The target was a PDZ domain-containing protein from Streptomyces.

Target sequence: MKRQTAVAPAPAPSTAPRTAPSAPVVTRLGVEVADDRRPGALVVAVHVPGPGSSAGLVRGDVLLSFGATRVDSAADLARAVARARPGDAVELTVRRRGGGHQQLTAVPGIVT

Starting binder sequence: SDEEILEEMLLEYYSLSAEEKREYRREIIRSGMFELVFKMARERGIDEEEVRRMEEEFRRGSFEEKVAVLRELFSLLAQPV

Folding the sequences together gives this model.
Amino acid sequence: MKRQTAVAPAPAPSTAPRTAPSAPVVTRLGVEVADDRRPGALVVAVHVPGPGSSAGLVRGDVLLSFGATRVDSAADLARAVARARPGDAVELTVRRRGGGHQQLTAVPGIVT
Amino acid sequence: SDEEILEEMLLEYYSLSAEEKREYRREIIRSGMFELVFKMARERGIDEEEVRRMEEEFRRGSFEEKVAVLRELFSLLAQPV
Repeated sequence: MKRQTAVAPAPAPSTAPRTAPSAPVVTRLGVEVADDRRPGALVVAVHVPGPGSSAGLVRGDVLLSFGATRVDSAADLARAVARARPGDAVELTVRRRGGGHQQLTAVPGIVT
Repeated sequence: SDEEILEEMLLEYYSLSAEEKREYRREIIRSGMFELVFKMARERGIDEEEVRRMEEEFRRGSFEEKVAVLRELFSLLAQPV
């Protein structure tokens, strides 16, 4: 075993797995969602300011699609948002209380 | 239906400040509505063993311990996205 590859950069600076390097980037819409009684993700909170509020999401909206991805549950939405590229516009379809279906455009952001 | 009731509870709860949320949880205890919240947590596929443990802690706990258990239970019914 050669330690010559210790040229590896700053390899084990201190150690502590307890102090991880910077966290991975997490893409967010800035809302909180729950499962709905029908397929979709129910928006229970909209953080202000944030991508969801800027897109026009309001409490009581049920997200039915995120881009090309159908959303049948809160977990579906979470997975779809995690795969999205922050800064890219994404079309949303929502069922709005009292107003039928609407199309919105969101630009997901970053949480570090 | 129980699902509709839960959805209205979630919409109301998440519109409240932290202090208002605490009072809402107290009302859920006094009204007996906690039974519906536990039932729906199980039906929504939250880890059944964890919900069962929380329900037992709820049963045994003091009033304030019950309030704390409900805070945790509500946090499992919604997620940030």

All structures and outcomes described here reflect a computational model's assessment of the interface, and none was measured in the laboratory.

## Variant 1: R44Q and L77K

Making R44Q and L77K in the starting binder sharply lowered predicted binding. Binder R44, in helix 3, had rested against target D35 and hydrogen-bonded to its backbone, while binder L77, in helix 5, had grazed target V33 and A34. The variant could not be placed reliably on the target. Removing a positive charge beside an aspartate and adding one near nonpolar residues were both plausible costs, but their effects could not be separated.

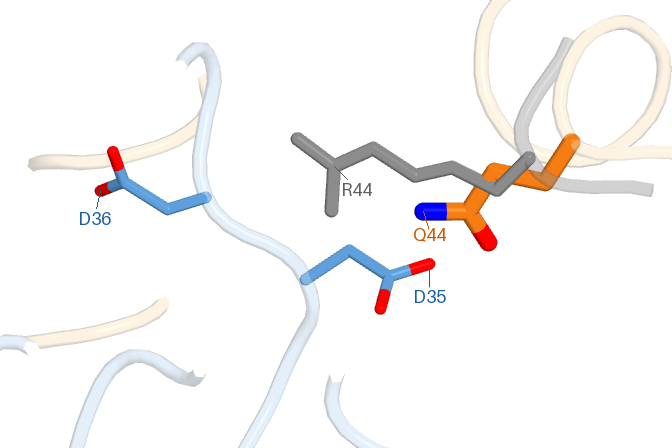
R44Q near target D35 and D36, with the variant superimposed on the earlier pose, the old side chain in gray, the new one in orange and target residues in blue. The close-ups each come from a single predicted structure, whose polar contacts are dashed; the text follows the consensus of the predictions, so the two can differ.

## Variant 2: E7N and E43K

The E7N/E43K variant was predicted to bind the target better. Binder E7, in helix 1, had contacted target L42 and formed a salt bridge and a hydrogen bond with target R37, but its charge lay close to the like charge of target D36. The neutral N7 gave up R37, kept L42 and hydrogen-bonded to D36. Binder Q79 also gained contact with target A74.

Exchanging a repulsion for a hydrogen bond may have outweighed the lost salt bridge. Position 43, in helix 3, had no persistent target contact before or after, although an indirect contribution could not be excluded. Both replacements were carried forward into the parent sequence.

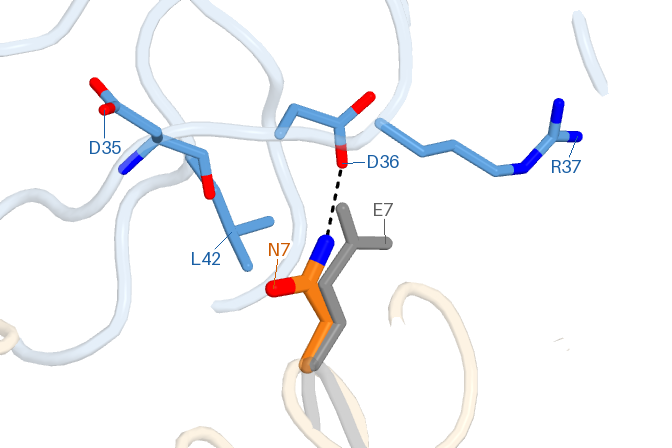
E7N with target D35, D36, R37 and L42, showing the old binder superimposed on the new pose.

## Variant 3: L11Q and Y14F

With L11Q and Y14F, both in helix 1, predicted binding was much poorer than for the parent sequence. Binder L11 had lain against target V44 and R59, with its backbone hydrogen-bonded to R59. Q11 instead touched target L42 and hydrogen-bonded to target R97. Binder Y14 had covered target E32, V44 and A45, of which F14 retained only V44, and binder Q79 lost target A74. A polar amide was probably a poor substitute for leucine over the nonpolar V44, though this pair alone did not establish which replacement was responsible.

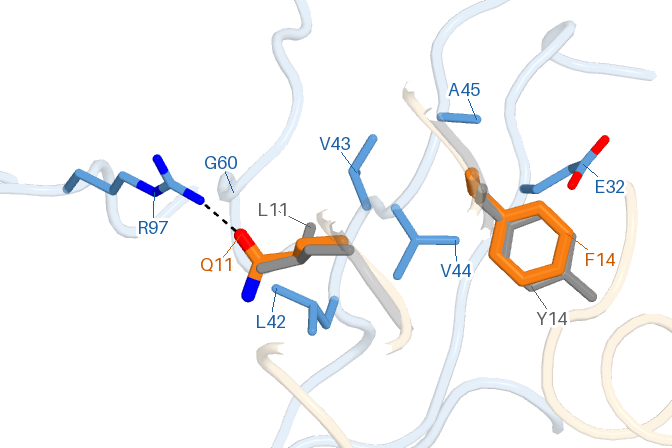
L11Q and Y14F with target E32, L42, V43, V44, A45, G60 and R97.

## Variant 4: Y14H

For the Y14H variant, the modelled interface bound far more weakly. Histidine kept the contact with target V44 but no longer reached E32 or A45, and the backbone hydrogen bond from binder L11 to target R59 disappeared. The smaller, more polar ring may have covered the nonpolar surface around V44 less well and altered the seating of helix 1.

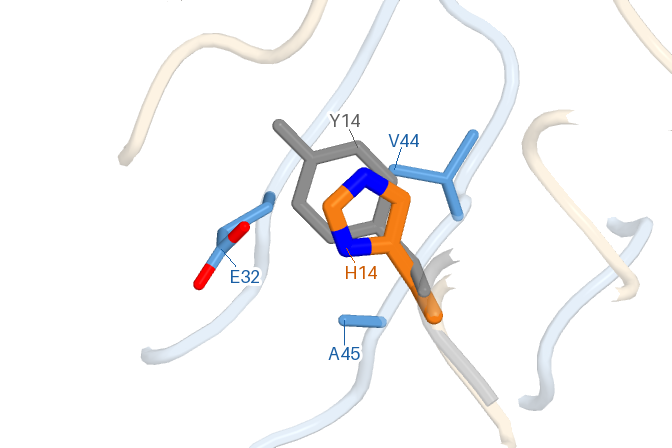
Y14H with target E32, V44 and A45.

## Variant 5: E27Q and R44Y

The computed affinity of the E27Q/R44Y variant fell far below that of the parent sequence. Binder position 27, in helix 2, stayed clear of any lasting target contact with either residue. Y44 lost both the packing against target D35 and the hydrogen bond to its backbone. A rigid, neutral ring seemed a poor replacement for the flexible, positively charged arginine beside this acidic loop, although an effect of E27Q remained possible.

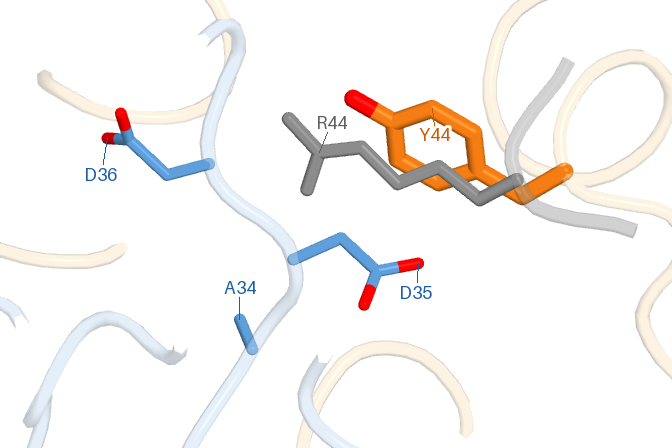
R44Y with target A34, D35 and D36.

## Variant 6: L10K and L77M

Introducing L10K and L77M greatly reduced predicted binding. Binder L10, in helix 1, had made only glancing contact with target A34 and V44, as binder L77 had with target V33 and A34. No dependable binding arrangement was obtained for the variant. Such light contacts did not readily explain so large a loss. Lysine may have been unsuited to the nonpolar surroundings, or the leucines may have supported the binder's own fold.

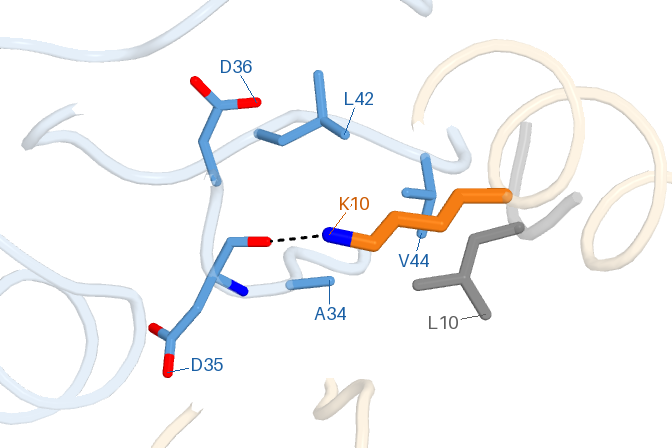
L10K with target A34, D35, D36, L42 and V44.

## Variant 7: E27Y and R44Q

The E27Y/R44Q variant was predicted to bind the target less well. Binder position 27 again made no sustained contact. Q44, shorter than arginine and uncharged, only brushed target D35 and lacked the hydrogen bond to its backbone. The same bond had been lost in variant 5, which suggested a role for R44, though neither variant changed it alone. The decline was milder than in variant 1, where R44Q had accompanied L77K in a different parent sequence.

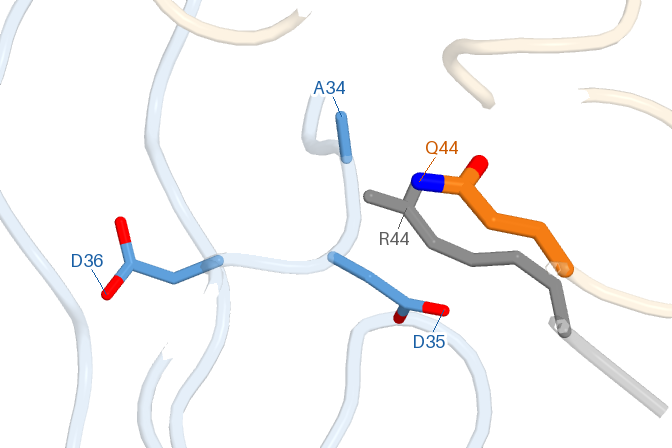
R44Q with target A34, D35 and D36.

## Variant 8: Y14F and P80D

With Y14F and P80D, binding was expected to be comparable to that of the parent sequence. Binder F14 again kept target V44 and lost E32 and A45. Binder P80, in the C-terminal tail, had lightly touched target V31 and E32, and D80 added equally faint contacts with target R28 and H47.

Unless D80 compensated for a loss, the tyrosine hydroxyl was dispensable. That pointed toward L11Q as the larger liability in variant 3, and suggested that histidine's polarity or size mattered more in variant 4 than the missing E32 and A45 contacts. Neither replacement was retained.

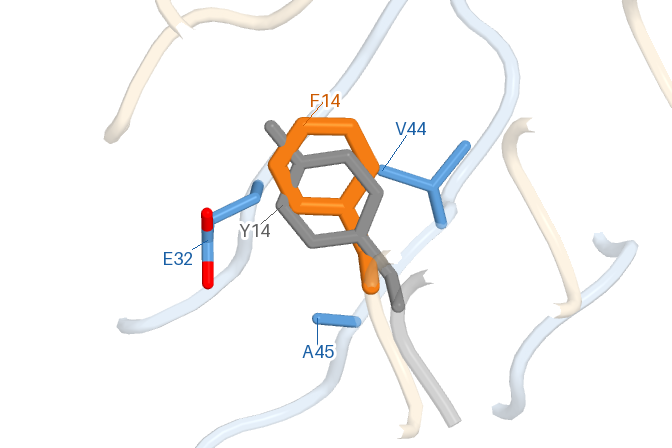
Y14F with target E32, V44 and A45.

## Variant 9: Q79P

For the Q79P variant, the modelled interface bound better. Binder Q79, in the tail, had formed a backbone-to-backbone hydrogen bond with target V33 and touched target A74. Proline kept the bond without the A74 contact. Elsewhere, binder N7 gained a hydrogen bond to the backbone of target D35, and binder L11 ceased to lie against target R59.

Proline restricts backbone rotation and may have held the tail in a shape suited to pairing with the target strand. Its backbone carbonyl can still accept a hydrogen bond. Q79P was incorporated into the parent sequence.

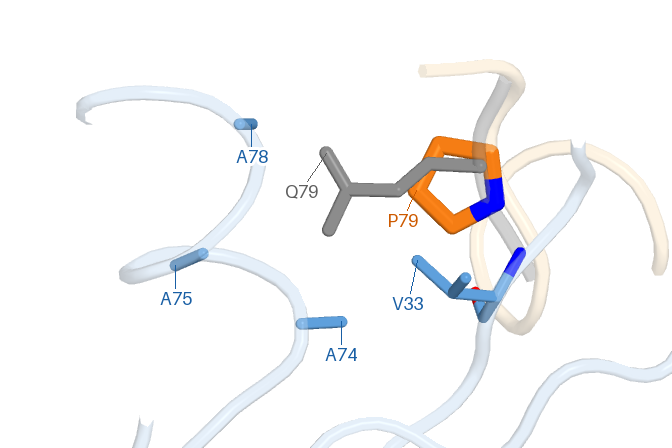
Q79P with target V33, A74, A75 and A78.

## Variant 10: A78G

The predicted affinity of the A78G variant dropped below that of the parent sequence. Binder A78, at the base of the tail, had made slight contact with target E32, V33, A34 and V44. Glycine lost A34, while binder E4 gained packing against target R37. These small changes did not clearly account for the decline. Glycine's greater backbone freedom may have made the tail more costly to order on binding.

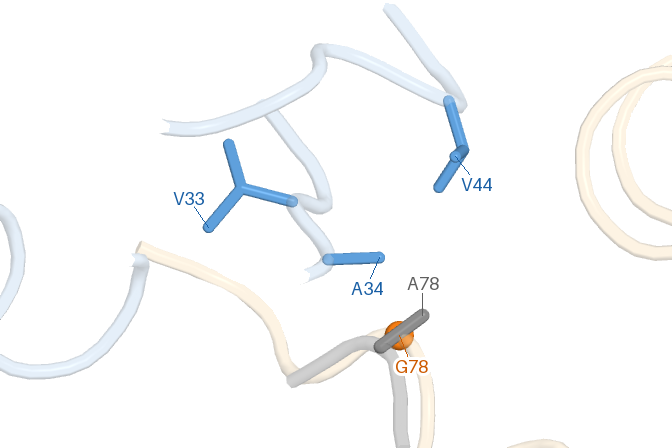
A78G with target V33, A34 and V44.

## Variant 11: P80A

Making P80A left predicted binding essentially unchanged. Binder P80 had rested against target R28 in this parent sequence, whereas A80 rested against target E32. Together with variant 8, this suggested that position 80 depended little on a particular side chain. The replacement was not carried forward.

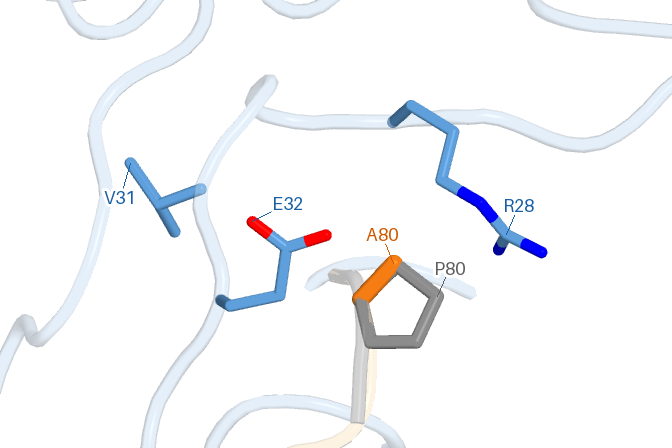
P80A with target R28, V31 and E32.

## Variant 12: E3D and E4D

The E3D/E4D variant was predicted to bind the target better. Both positions lay at the start of binder helix 1 and kept their interactions: D3 leaned against target R37 as E3 had, and D4 preserved the salt bridge from E4 to R37. The contacts therefore did not explain the gain. Aspartate might have held the same charge with less side-chain flexibility, or stabilized the first turn of the helix. Both replacements entered the parent sequence, with their individual contributions unresolved.

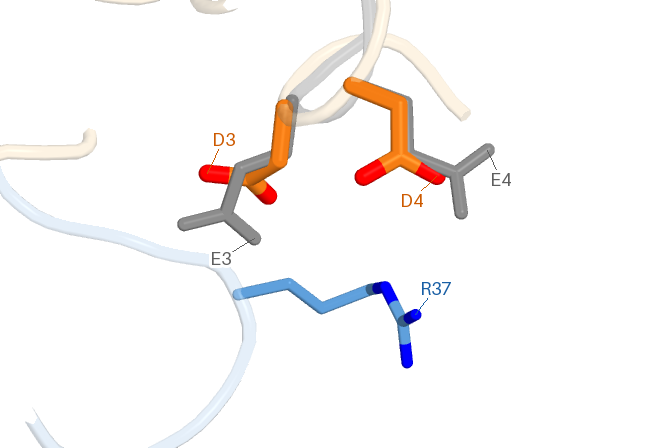
E3D and E4D with target R37, showing the old binder superimposed on the new pose.

## Variant 13: P79L

With P79L, binding was expected to be much poorer. Binder L79 kept the backbone hydrogen bond to target V33 and gained contact with target A74, but the binder shifted on the target. Binder D3 lost target R37, and binder L11 lost both target L42 and its backbone hydrogen bond to target R59. The added nonpolar contact apparently did not offset the disturbance to helix 1, consistent with proline helping to set the binder's orientation.

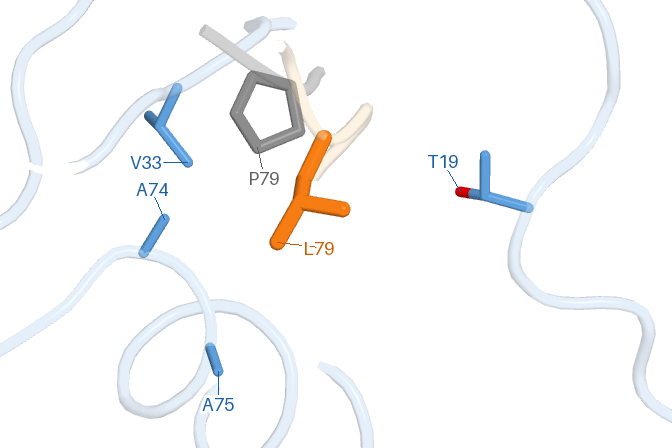
P79L with target T19, V33, A74 and A75.

## Variant 14: L10A and A78F

For the L10A/A78F variant, the computed interface bound far less well. Light contacts at both binder positions gave way to firmer ones, A10 with target V44 and F78 with target A34, but binder L11 lost its contact with target L42. Removing bulk from helix 1 while adding a large ring at the base of the tail may have changed how the two sat together on the target. Neither replacement was tested alone.

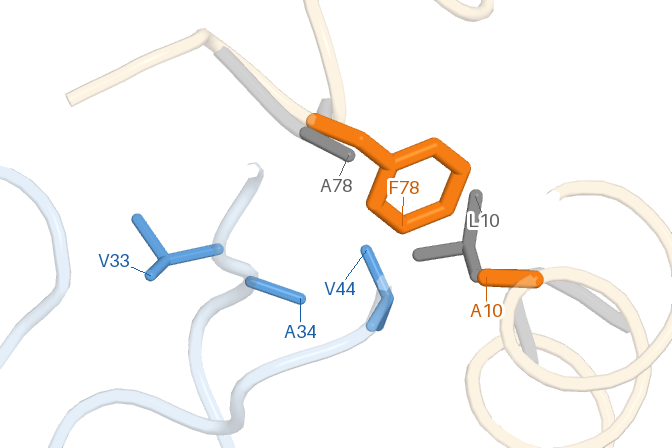
A78F and L10A with target V33, A34 and V44.

## Variant 15: S15D and V81A

The predicted affinity of the S15D/V81A variant sank far below that of the parent sequence, and its position on the target was uncertain. Binder S15, in helix 1, had only skimmed target R59. Binder V81, the C-terminal residue, had formed backbone hydrogen bonds with target L29, G30 and V31, with its side chain nestled among target V33, L77, A78 and V81.

This arrangement resembled the usual recognition of a hydrophobic C terminus by a PDZ domain. Alanine would have left the pocket underfilled, making V81A the likelier cause, although S15D could have contributed.

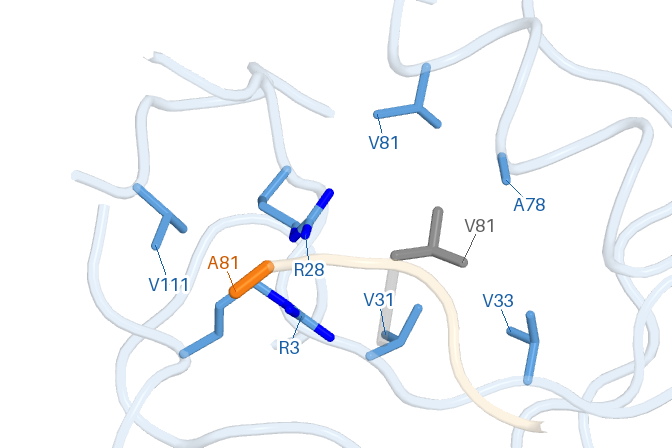
V81A with target R3, R28, V31, V33, A78, V81 and V111, showing the variant superimposed on the earlier pose.

## Variant 16: R44I and P79E

Introducing R44I and P79E strongly reduced predicted binding. Binder I44 still touched target D35, but its hydrocarbon side chain could not hydrogen-bond to the backbone there. Binder E79 kept the backbone bond to target V33 without proline's rigidity. Binder N7 also lost its bond to the D35 backbone, and binder L11 lost target L42 while gaining G60. Weaker attachment to the acidic loop and a looser tail both fitted earlier variants, and either could have caused the decline.

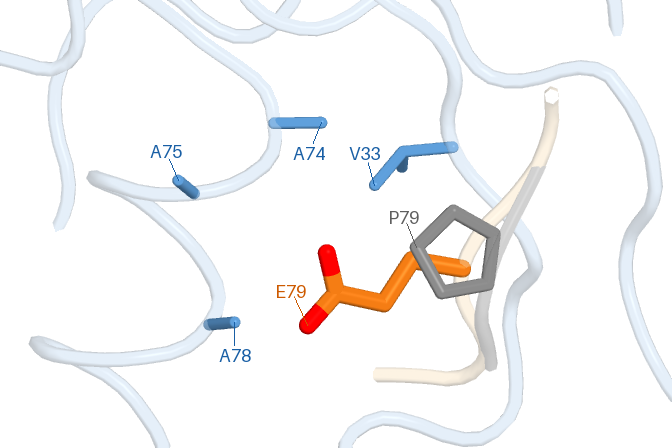
P79E with target V33, A74, A75 and A78.

## Final design and interface preferences

The best design was variant 12, which carried E3D, E4D, E7N, E43K and Q79P. It was predicted to bind far better than the starting binder, and its interface was modelled with confidence.

Final binder sequence: SDDDILNEMLLEYYSLSAEEKREYRREIIRSGMFELVFKMARKRGIDEEEVRRMEEEFRRGSFEEKVAVLRELFSLLAPPV

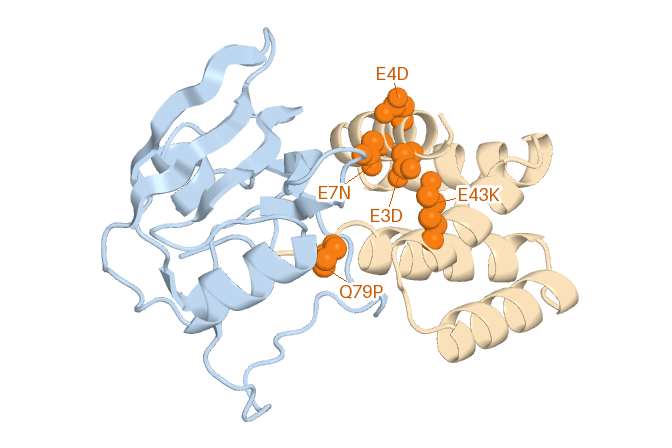
The whole final complex, with the target in pale blue, the binder in pale orange and side chains that differ from the start as orange spheres.

The predictions favored a binder ending in valine at position 81, with its backbone bonded to target L29, G30 and V31 and its side chain in the adjacent hydrophobic pocket. Proline was preferred at binder position 79, opposite target V33, and alanine at 78, while position 80 tolerated change.

Along binder helix 1, they favored leucine at 11 against target L42 and V44, and tyrosine, or possibly phenylalanine, at 14 over V44. The target's D35–R37 loop was best matched by binder aspartates at 3 and 4 near R37, a neutral asparagine at 7 bonding to D35 and D36, and arginine at 44 reaching the D35 backbone.

Binder changes disfavored on their own were histidine at 14, glycine at 78 and leucine at 79. Evidence from paired replacements also argued, less directly, against an acidic residue at 7, a polar residue at 11, bulk at 78, a smaller side chain at 81, and replacing binder L10, R44 or L77.